Mutating an antibody Fv against a four-helix bundle copper-binding protein

The starting design was an antibody Fv seated against helices and a connecting loop of its target, a four-helix bundle copper-binding protein from Pseudomonadota. All structures and changes in binding described here were predicted, not measured.

Target: MTTTANPYQACIDACNACVIACNECFAGCLKEDDPKMMARCMALDVDCAAICSLSVGAMARNSEMAKHFCRLCSEICLACANECAHHQHDHCVRCAETCRACSKACLAMVN

Starting design: VH: EVQLQESGTELVKPGASVKISCKASGYTSTKFFMHWVKQRPEQGLEWIGYIYVKSGLLKYNEKFKVKATLTADQSSSTAYMQLNSLTSEDSAVYFCKRNKKSNPGIEYWGQGTTLTVSS VL: DIELTQSPSSLSASLGGKVTITCKASQDISDYVGWYQHKPGKGPRLLIHYASSLAPGIPSRFRGSGSGRDYSFSISNLEGGDIATYYCLQYYDSYTFGGGTKLEIK

In silico complex, binder last:
């Protein structure tokens, strides 16, 4: 069984990775010494994980709304990546990398 | 107590390549971004890119994406910048920089590497 | 890419005076602005980060303010040691320096 026929599959894979990375980053941020500095990162992790999860479902159904979700997902993932890239923690660095890749993948589905 | 030591001043010919190093000392972790900055008297400061020393994760200023190659050696806490196909526009002072993990308002800068590309 | 327009490009002021430098971003950068002092023969020195937070060891006569796209930096009680070129930096998405402001003190 292959699922490579779905035109959204690469974006689905990127969004699933982003859900995991954002939740891992959130949990890591909870354990850091300065919660004030981590608060924006944590808030964006929640938003990013949520929109990525929603987008995966829409793309898997080939929903007529899938491209609208991908546009918003791309924007939120970019904001999350930019914020996480300010923090010198492994979980933030991984999250930033994953979210930036996801943002690019989502944008490709819209164009 | 963190110190950044850059490799020394370089005089090179056009078309050559150069590799500048920046060694971090006084710090035991590789969990930091090393940034590179170009300084020219008339053009000011330009950000080139960064590397996360532990993982090798990179970000480039698009202007420098072809000109510069950033690498790191985790075991020595050393970052490198290679500049290719040198021209007179690459003559500049190049700084490495990092931020303290616990307080990003604290920065550590290398002493600068002066590169002169002579025709 | 985010552009920064820094104004003015040069300033002249008297000892004990005050100067103000502005930096306008091409988009909202959410207070991710730093201000640097750069003197010949030395590395840049961070003065202000997060738009208004003093870097450690920086005197309070250096001040930053602003929000959104529009940011300001001021130096009060100017001293001879303040002769330098000053730069804003956005670090919201990637990193971009402003064009710089050369400060002369008479």
């Amino acid at each position: 069984m292959t699922t490579t026929a779905n035109p959204y599959q690469a974006c689905i894979d990127a969004c699933n990775a982003c859900v995991i990375a954002c939740n891992e980053c959130f949990a890591g941020c909870l354990k850091e010494d300065d919660p004030k500095m981590m608060a924006r990162c944590m808030a964006l992790d929640v938003d990013c994980a949520a929109i990525c999860s929603l987008s995966v479902g829409a793309m898997a159904r080939n929903s007529e709304m899938a491209k609208h979700f991908c546009r918003l997902c791309s924007e939120i993932c970019l904001a999350c990546a930019n914020e996480c890239a300010h923090h010198q923690h492994d979980h933030c660095v991984r999250c930033a990398e994953t979210c930036r890749a996801c943002s690019k993948a989502c944008l490709a589905m819209v164009n | 107590e963190v110190q950044l030591q850059e490799s020394g001043t370089e005089l090179v010919k056009p078309g050559a390549s150069v590799k500048i190093s920046c060694k971090a000392s006084g710090y035991t972790s590789t969990k930091f971004f090393m940034h590179w900055v170009k300084q020219r008297p008339e053009q000011g400061l330009e950000w080139i890119g960064y590397i996360y020393v532990k993982s090798g994760l990179l970000k480039y200023n698009e202007k420098f994406k072809v000109k510069a190659t950033l690498t790191a050696d985790q075991s020595s806490s050393t970052a490198y910048m290679q500049l290719n196909s040198l021209t007179s526009e690459d003559s500049a002072v190049y700084f490495c920089k990092r931020n303290k993990k616990s307080n990003p308002g604290i920065e550590y800068w290398g002493q600068g590497t002066t590169l002169t590309v002579s025709s | 890419d985010i552009e920064l327009t820094q104004s003015p490009s040069s300033l002249s002021a008297s000892l004990g005076g005050k100067v103000t430098i502005t930096c306008k971003a091409s988009q909202d950068i959410s207070d991710y602005v730093g201000w640097y002092q750069h003197k010949p023969g030395k590395g840049p020195r961070l003065l202000i980060h997060y738009a208004s937070s003093l870097a450690p060891g920086i005197p309070s006569r250096f001040r930053g303010s602003g929000s959104g796209r529009d940011y300001s930096f001021s130096i009060s009680n100017l001293e001879g040691g303040d002769i330098a070129t000053y730069y804003c930096l956005q670090y919201y998405d990637s990193y971009t320096f402003g064009g710089g402001t050369k400060l002369e003190i008479k």

Numbering runs sequentially along each chain. Binder residues are marked VH or VL, and unmarked residues belong to the target.

VH covered the loop around Q88 and the helix after it. VH F33 lay against A85, Q88 and V93, VH K31 and VH K54 formed salt bridges with D90, and VH L57 rested on V93 and E97. VL lay alongside, with VL Y32 meeting R40, E83 and H86.

1. The first variant combined VH K31→T and VH F33→R in CDR-H1. The lysine had paired with D90, while the phenylalanine had covered A85, Q88 and V93 and made a backbone hydrogen bond to Q88. The variant was predicted to bind far more loosely than the starting design. It could not be placed reliably, perhaps because a salt bridge was removed and a charge introduced against nonpolar side chains.

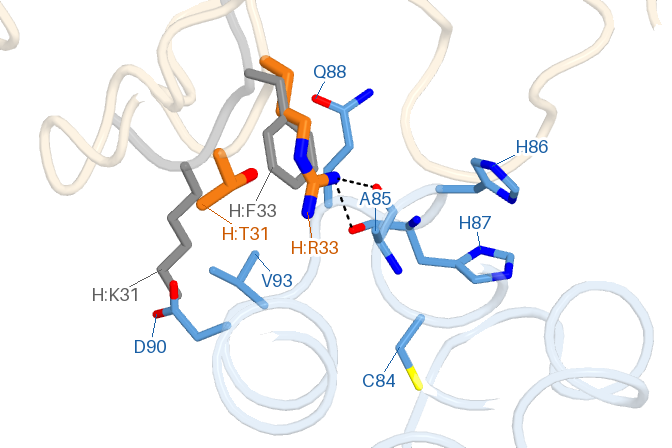
VH F33→R and VH K31→T near A85, Q88, D90 and V93, with old side chains gray, new ones orange and target residues blue. The close-ups each come from a single predicted structure, whose polar contacts are dashed; the text follows the consensus of the predictions, so the two can differ.

2. Next came VH K101→Q, VL S30→K, VL Y32→Q and VL D93→S. The old residues had respectively lain against Q88 and H89, grazed R40, met R40, E83 and H86, and rested on N82. Carrying these mutations, the binder was expected to bind much like the starting design. VH Q101 hydrogen-bonded to H89 and the Q88 backbone, and VL Q32 to E83 and H86. These polar contacts may have offset the lost packing.

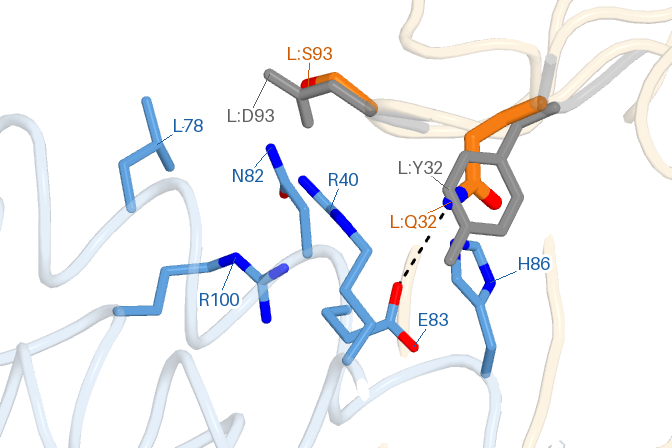
VL Y32→Q and VL D93→S near R40, N82, E83 and H86.

3. VH F32→Q, VH Y50→V and VL Y92→R replaced rings that had brushed Q88, A85 and the A79/N82/H86 patch, respectively, while VL D93→L altered a contact with N82. Judged against the starting design, predicted binding was greatly diminished. No dependable arrangement emerged. Such light contacts hardly explain the loss, although the rings may have supported the binder's own loops.

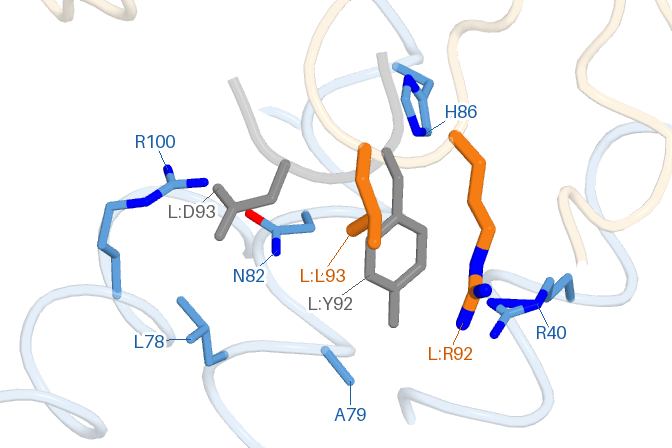
VL Y92→R and VL D93→L near R40, A79, N82 and H86.

4. This variant carried VH Y52→I, VH K101→T, VL Y91→M and VL Y92→Q. VH Y52 had hydrogen-bonded to D90 and covered V93, VH K101 had met Q88 and H89, and both VL tyrosines had touched H86. The modelled complex weakened sharply. Its geometry was uncertain, and no single mutation could be blamed.

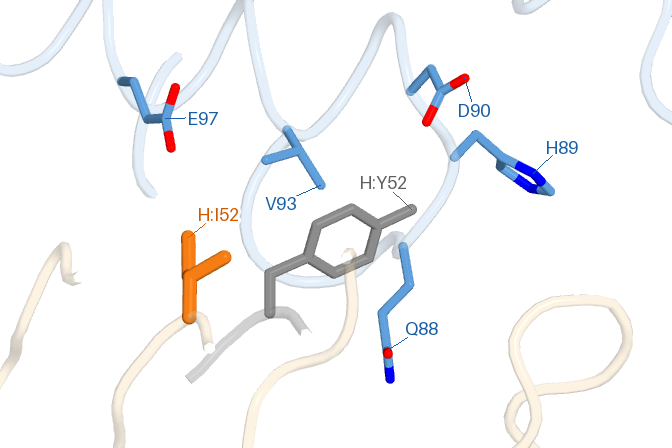
VH Y52→I near Q88, D90 and V93.

5. VL S30→N and VL Y92→F changed peripheral residues, the serine just reaching R40 and the tyrosine skimming A79, N82 and H86. The predicted outcome was a gain of affinity, making this the best design so far. VL F92 settled against R40, whose flat guanidinium group can suit an aromatic neighbor. Across the interface, VH Y50 and VH L57 engaged R100 and VH S55 hydrogen-bonded to E97, while VH Y52 and VH K54 let go of D90. The benefit may have come from this wider rearrangement.

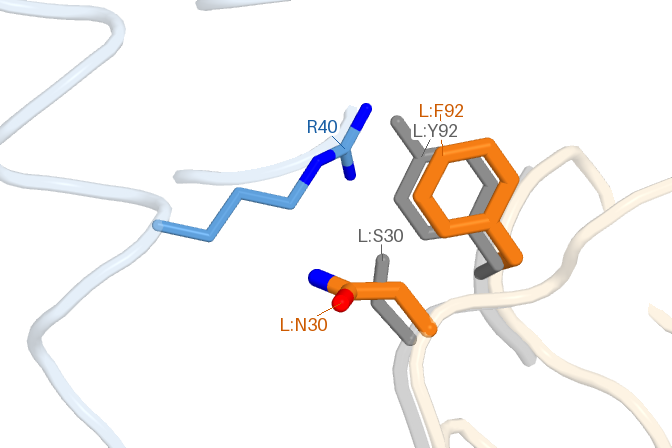
VL Y92→F and VL S30→N beside R40, with the earlier binder laid onto the new pose.

6. VH K31→D, VH F33→L, VH K101→S and VL Y95→T were made together. The old residues had respectively paired with D90, covered A85, Q88 and V93, grazed Q88 and D90, and leaned on H86. The variant was predicted to hold the target far more loosely than the best design so far. No trustworthy pose was found. An aspartate facing D90 would be repelled, and leucine might not fill the space left by the ring.

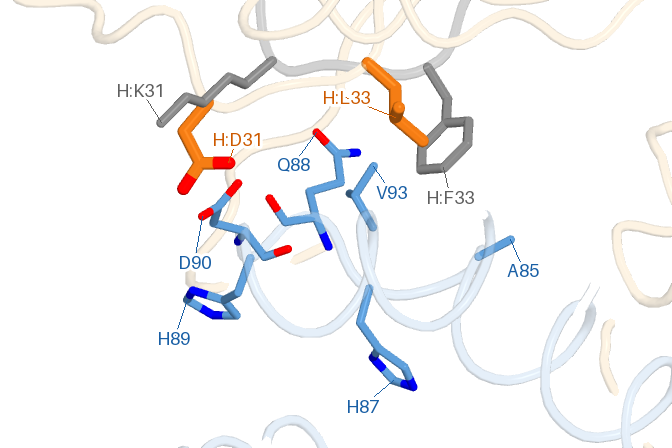
VH F33→L and VH K31→D near A85, Q88, D90 and V93.

7. VH F33→S replaced the ring over A85, Q88 and V93, and VH K59→D reversed a charge resting against N82. With this pair, the binder was expected to bind much worse. Its position was unresolved. Serine would leave most of the ring's space empty, although the charge reversal could also have contributed.

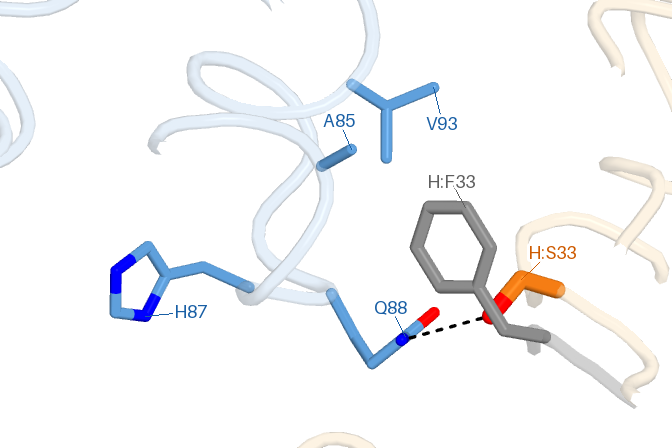
VH F33→S near A85, Q88 and V93.

8. VL N30→H and VL F92→Y altered residues that had grazed and rested on R40, respectively. Against the best design so far, they conferred diminished binding in the prediction. VL H30 found no lasting contact, and VL Y92 moved to N82. The binder shifted, regaining its earlier D90 contacts but surrendering the newer ones with E97 and R100, which suggested that the latter arrangement was preferable.

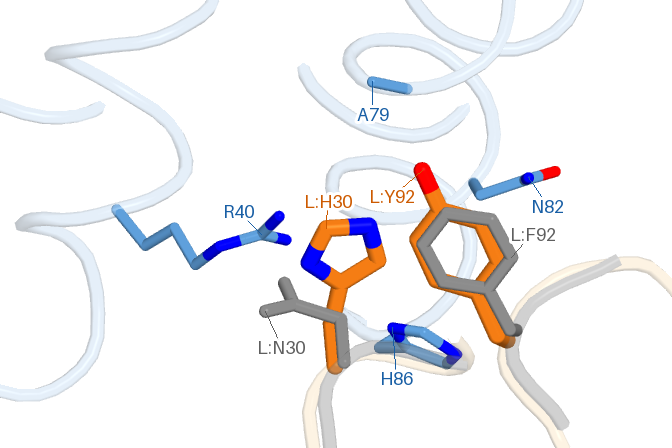
VL F92→Y and VL N30→H near R40, N82 and H86, with the earlier binder laid onto the new pose.

9. The mutations were VH F32→V, VH S55→D, VH N99→Q and VL Y50→W. VH F32 had brushed Q88, VH S55 had hydrogen-bonded to E97, VH N99 had made a backbone hydrogen bond to Q88, and VL Y50 had covered K36 and M37. Owing to these changes, the computed complex weakened greatly. No pose was convincing, and placing an acid beside E97 was one plausible cause.

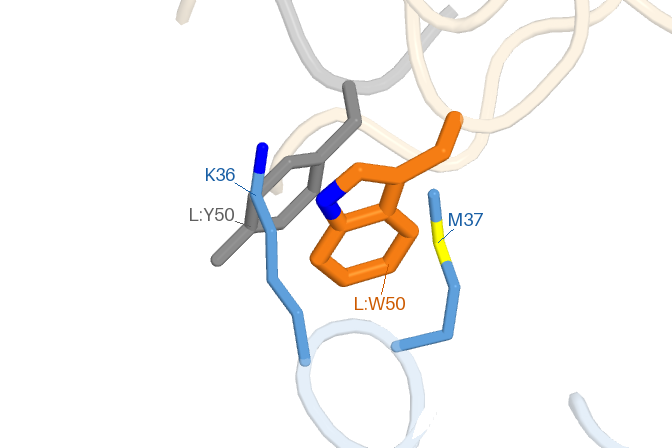
VL Y50→W near K36 and M37.

10. This variant joined VH K31→R, VH F33→Y, VH L57→Y and VL Y32→A. The old side chains had respectively met D90, the A85/Q88/V93 patch, the A96/E97/R100 patch, and R40, E83 and H86. A large loss of affinity was predicted. The binder found no clear seat. The tyrosines may have crowded close-fitting sites, while alanine could neither cover H86 nor hydrogen-bond to E83.

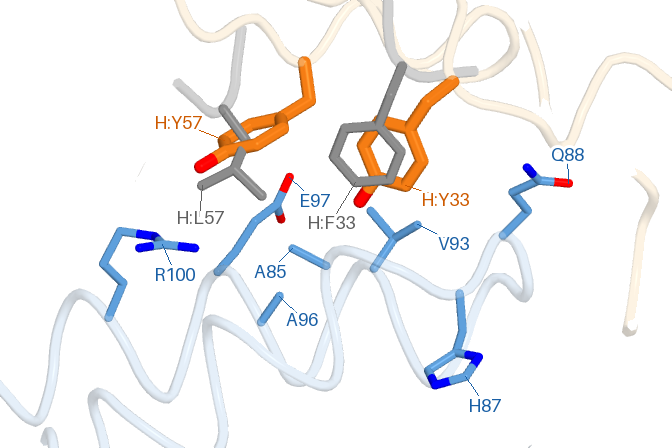
VH F33→Y and VH L57→Y near A85, Q88, V93, E97 and R100.

11. VH K31→R was now combined with VH L58→F, VL N30→V and VL Y95→W. The old residues had respectively paired with D90, made a backbone hydrogen bond to R100, grazed R40 and rested on H86. The variant was predicted to bind more loosely. VH R31 kept the salt bridge, but VH F58 only skimmed R100, VL W95 lost H86, and VH K59 approached the like charge of R100. These changes probably outweighed renewed contacts with D90.

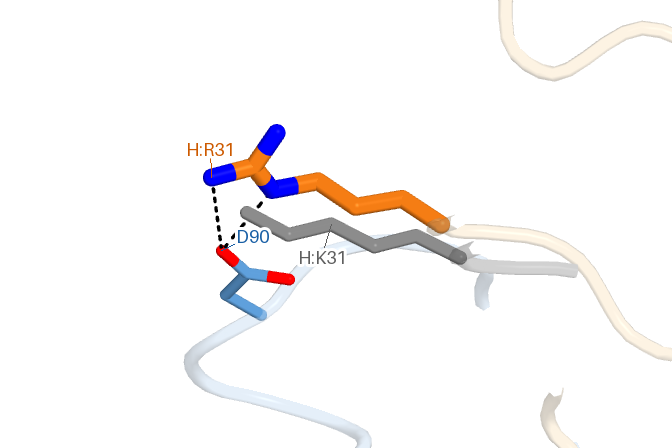
VH K31→R beside D90.

12. VH F33→V, VH Y50→V, VL Y50→A and VL F92→Y changed rings that had respectively covered A85, Q88 and V93, hydrogen-bonded to R100, lain on K36 and M37, and met R40. Carrying them, the binder was expected to bind far worse. Its placement was doubtful, plausibly because the small replacements stripped away much of the contact surface.

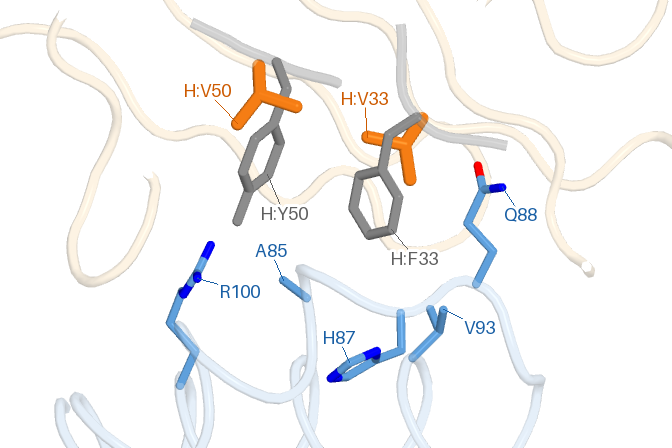
VH F33→V and VH Y50→V near A85, Q88, V93 and R100, with the variant laid onto the earlier pose.

13. VH K54→D and VL S52→D changed residues without lasting target contacts. They accompanied VL Y91→H, at a backbone hydrogen bond to H86, and VL F92→Y, against R40. Relative to the best design so far, modelled binding fell steeply. No reliable structure resulted. The former contacts explained little, although an acid at VH position 54 might have been repelled by nearby D90.

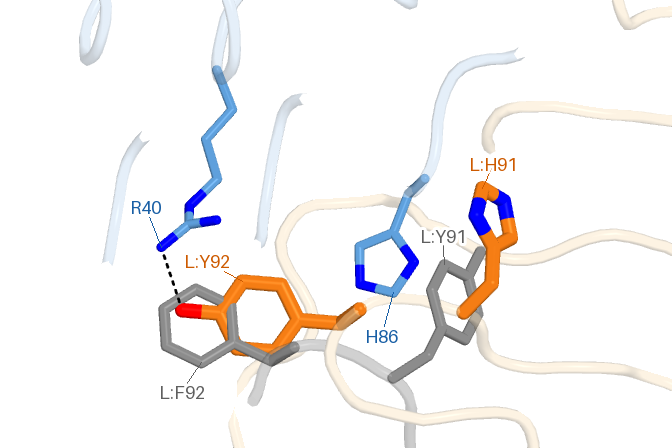
VL F92→Y and VL Y91→H near R40 and H86.

14. VH F32→V replaced a ring that grazed Q88, and VL Y95→E one that rested on H86. With these mutations, the predicted complex weakened. VH V32 still brushed Q88, but VL E95 made no lasting contact. As in variant 11, losing the tyrosine's packing against H86 was a likely cost.

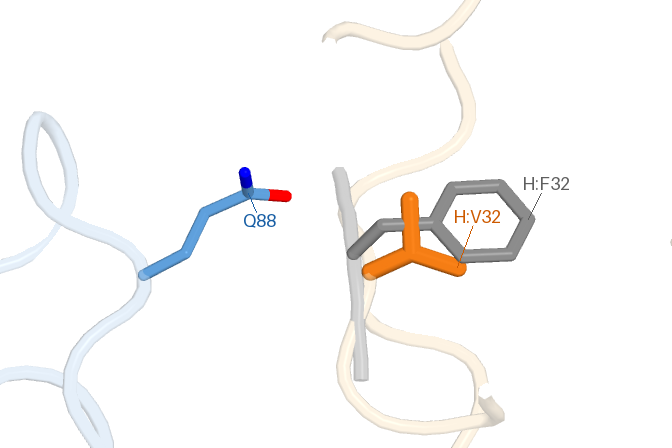
VH F32→V beside Q88.

15. VH K101→R changed a CDR-H3 lysine that only just reached Q88 and D90, and VL D93→N changed an aspartate with no persistent contact. The prediction was a gain of affinity, and this became the best design so far. VH R101 lay along Q88, hydrogen-bonded to its backbone and formed a salt bridge with D90, while VL N93 grazed N82. Arginine's reach and multiple hydrogen-bond donors offered the likelier explanation, though neither mutation was tested alone.

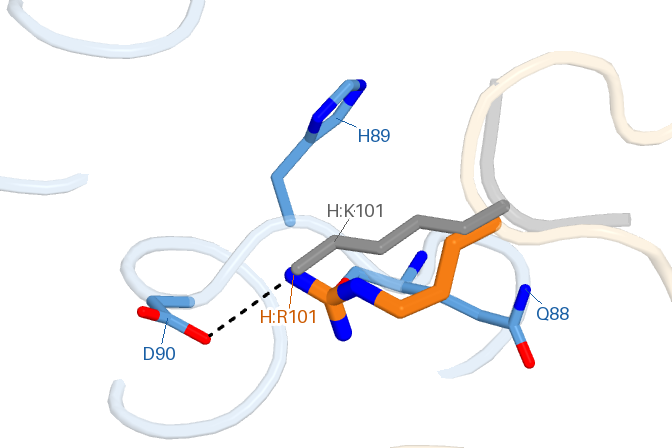
VH K101→R near Q88, H89 and D90.

16. VH Y52→F, VL Y50→W, VL Y91→L and VL F92→Y came next. The old residues had respectively covered V93, lain on K36 and M37, made a backbone hydrogen bond to H86, and engaged R40. The variant was predicted to bind more tightly and became the best design so far. VH F52 stayed on V93, VL W50 rested on M37, and VL L91 and VL Y92 kept backbone hydrogen bonds to H86 and R40. The contacts changed too little to explain the gain, though nonpolar rings suit valine and methionine. VL Y50→W and VL F92→Y had both appeared in poorer variants, so neither seemed harmful in every setting.

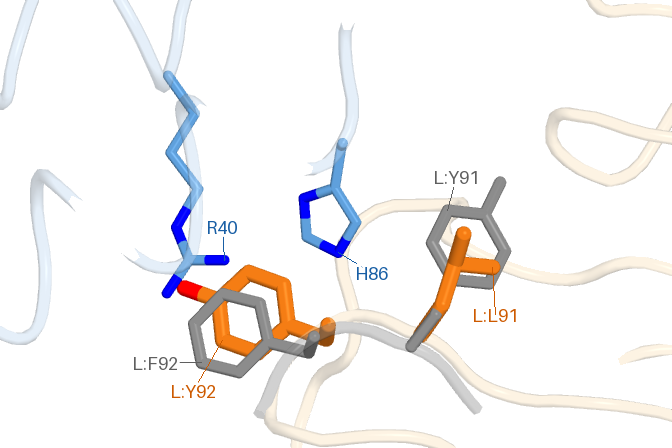
VL F92→Y and VL Y91→L near R40 and H86.

17. CDR-H2 received VH F52→L, VH S55→T, VH L57→F and VH L58→D. The old residues had respectively covered V93, hydrogen-bonded to E97, lain against A96, E97 and R100, and made a backbone hydrogen bond to R100. Judged against the best design so far, computed binding was greatly diminished. VH D58 gained a salt bridge with R100, but VH T55 lost the hydrogen bond and VH F57 left A96. Farther away, VH K31 released D90 and VH F33 released Q88, so the reshaped loop apparently disturbed the center of the interface.

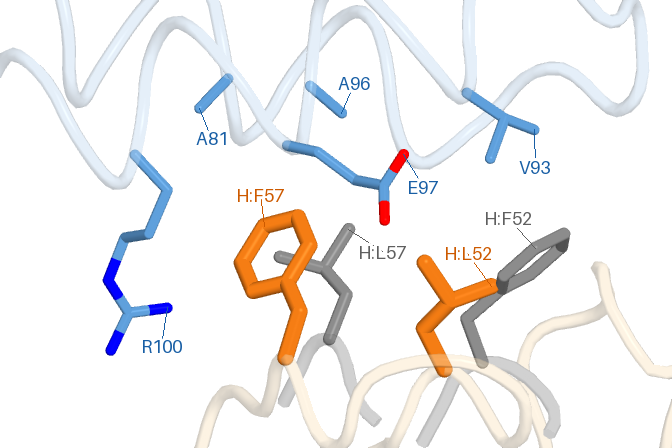
VH L57→F and VH F52→L near V93, A96, E97 and R100.

18. VH S55→T and VH L57→V changed the residues facing A96, E97 and R100. They came with VH R101→H, at the link to Q88 and D90, and VL N93→Y, where the asparagine now hydrogen-bonded to R40. The modelled complex weakened markedly. The binder shifted, drawing VH T55 and VH V57 toward V93 and breaking hydrogen bonds to R100. VH H101 kept only its packing on Q88, and VL Y93 met L78 and N82. Shorter side chains at VH positions 57 and 101 probably could not sustain the earlier contacts.

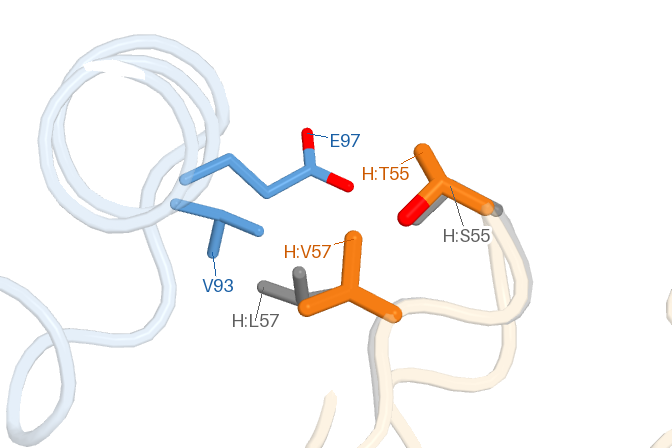
VH L57→V and VH S55→T near V93 and E97, with the earlier binder laid onto the new pose.

Variant 16 was the best overall, with a confidently modelled interface and far better predicted binding than the start. It carried VH Y52→F, VH K101→R, VL S30→N, VL Y50→W, VL Y91→L and VL D93→N, with VL position 92 back at tyrosine.

Final design: VH: EVQLQESGTELVKPGASVKISCKASGYTSTKFFMHWVKQRPEQGLEWIGYIFVKSGLLKYNEKFKVKATLTADQSSSTAYMQLNSLTSEDSAVYFCKRNKRSNPGIEYWGQGTTLTVSS VL: DIELTQSPSSLSASLGGKVTITCKASQDINDYVGWYQHKPGKGPRLLIHWASSLAPGIPSRFRGSGSGRDYSFSISNLEGGDIATYYCLQLYNSYTFGGGTKLEIK

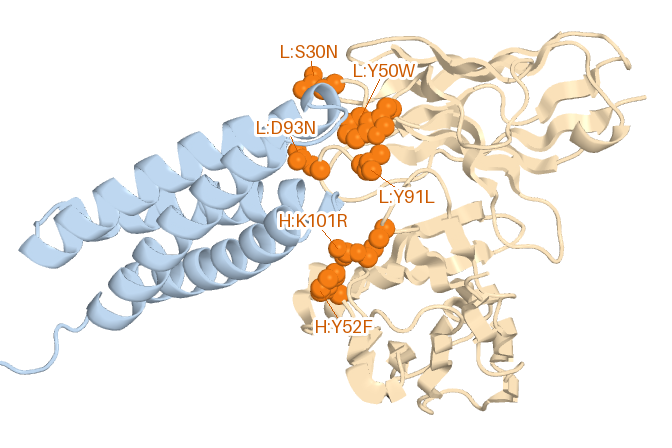
The whole final complex, with the target pale blue, the binder pale orange and side chains that differ from the start as orange spheres.

For this target, the predictions favored phenylalanine at VH position 33 over A85, Q88 and V93, flanked by VH K31 and VH R101 to pair with D90. Along the following helix, they favored a ring at VH position 52 on V93, a small hydrogen-bonding serine at VH position 55 for E97, leucine at VH position 57 against A96, and VH Y50 to hydrogen-bond to R100. On the other side, aromatic residues suited M37 (VL W50), R40 (VL Y92) and H86 (VL Y32 and VL Y95), although glutamine was tolerated at VL position 32 in one combination.

The predictions argued against acids facing D90 or E97, and against trading established contacts for an isolated salt bridge. Every variant that replaced VH F33, VH Y50, VH S55, VH L57 or VL Y95 fared worse, though always with other mutations present, so the case for keeping each remains an inference.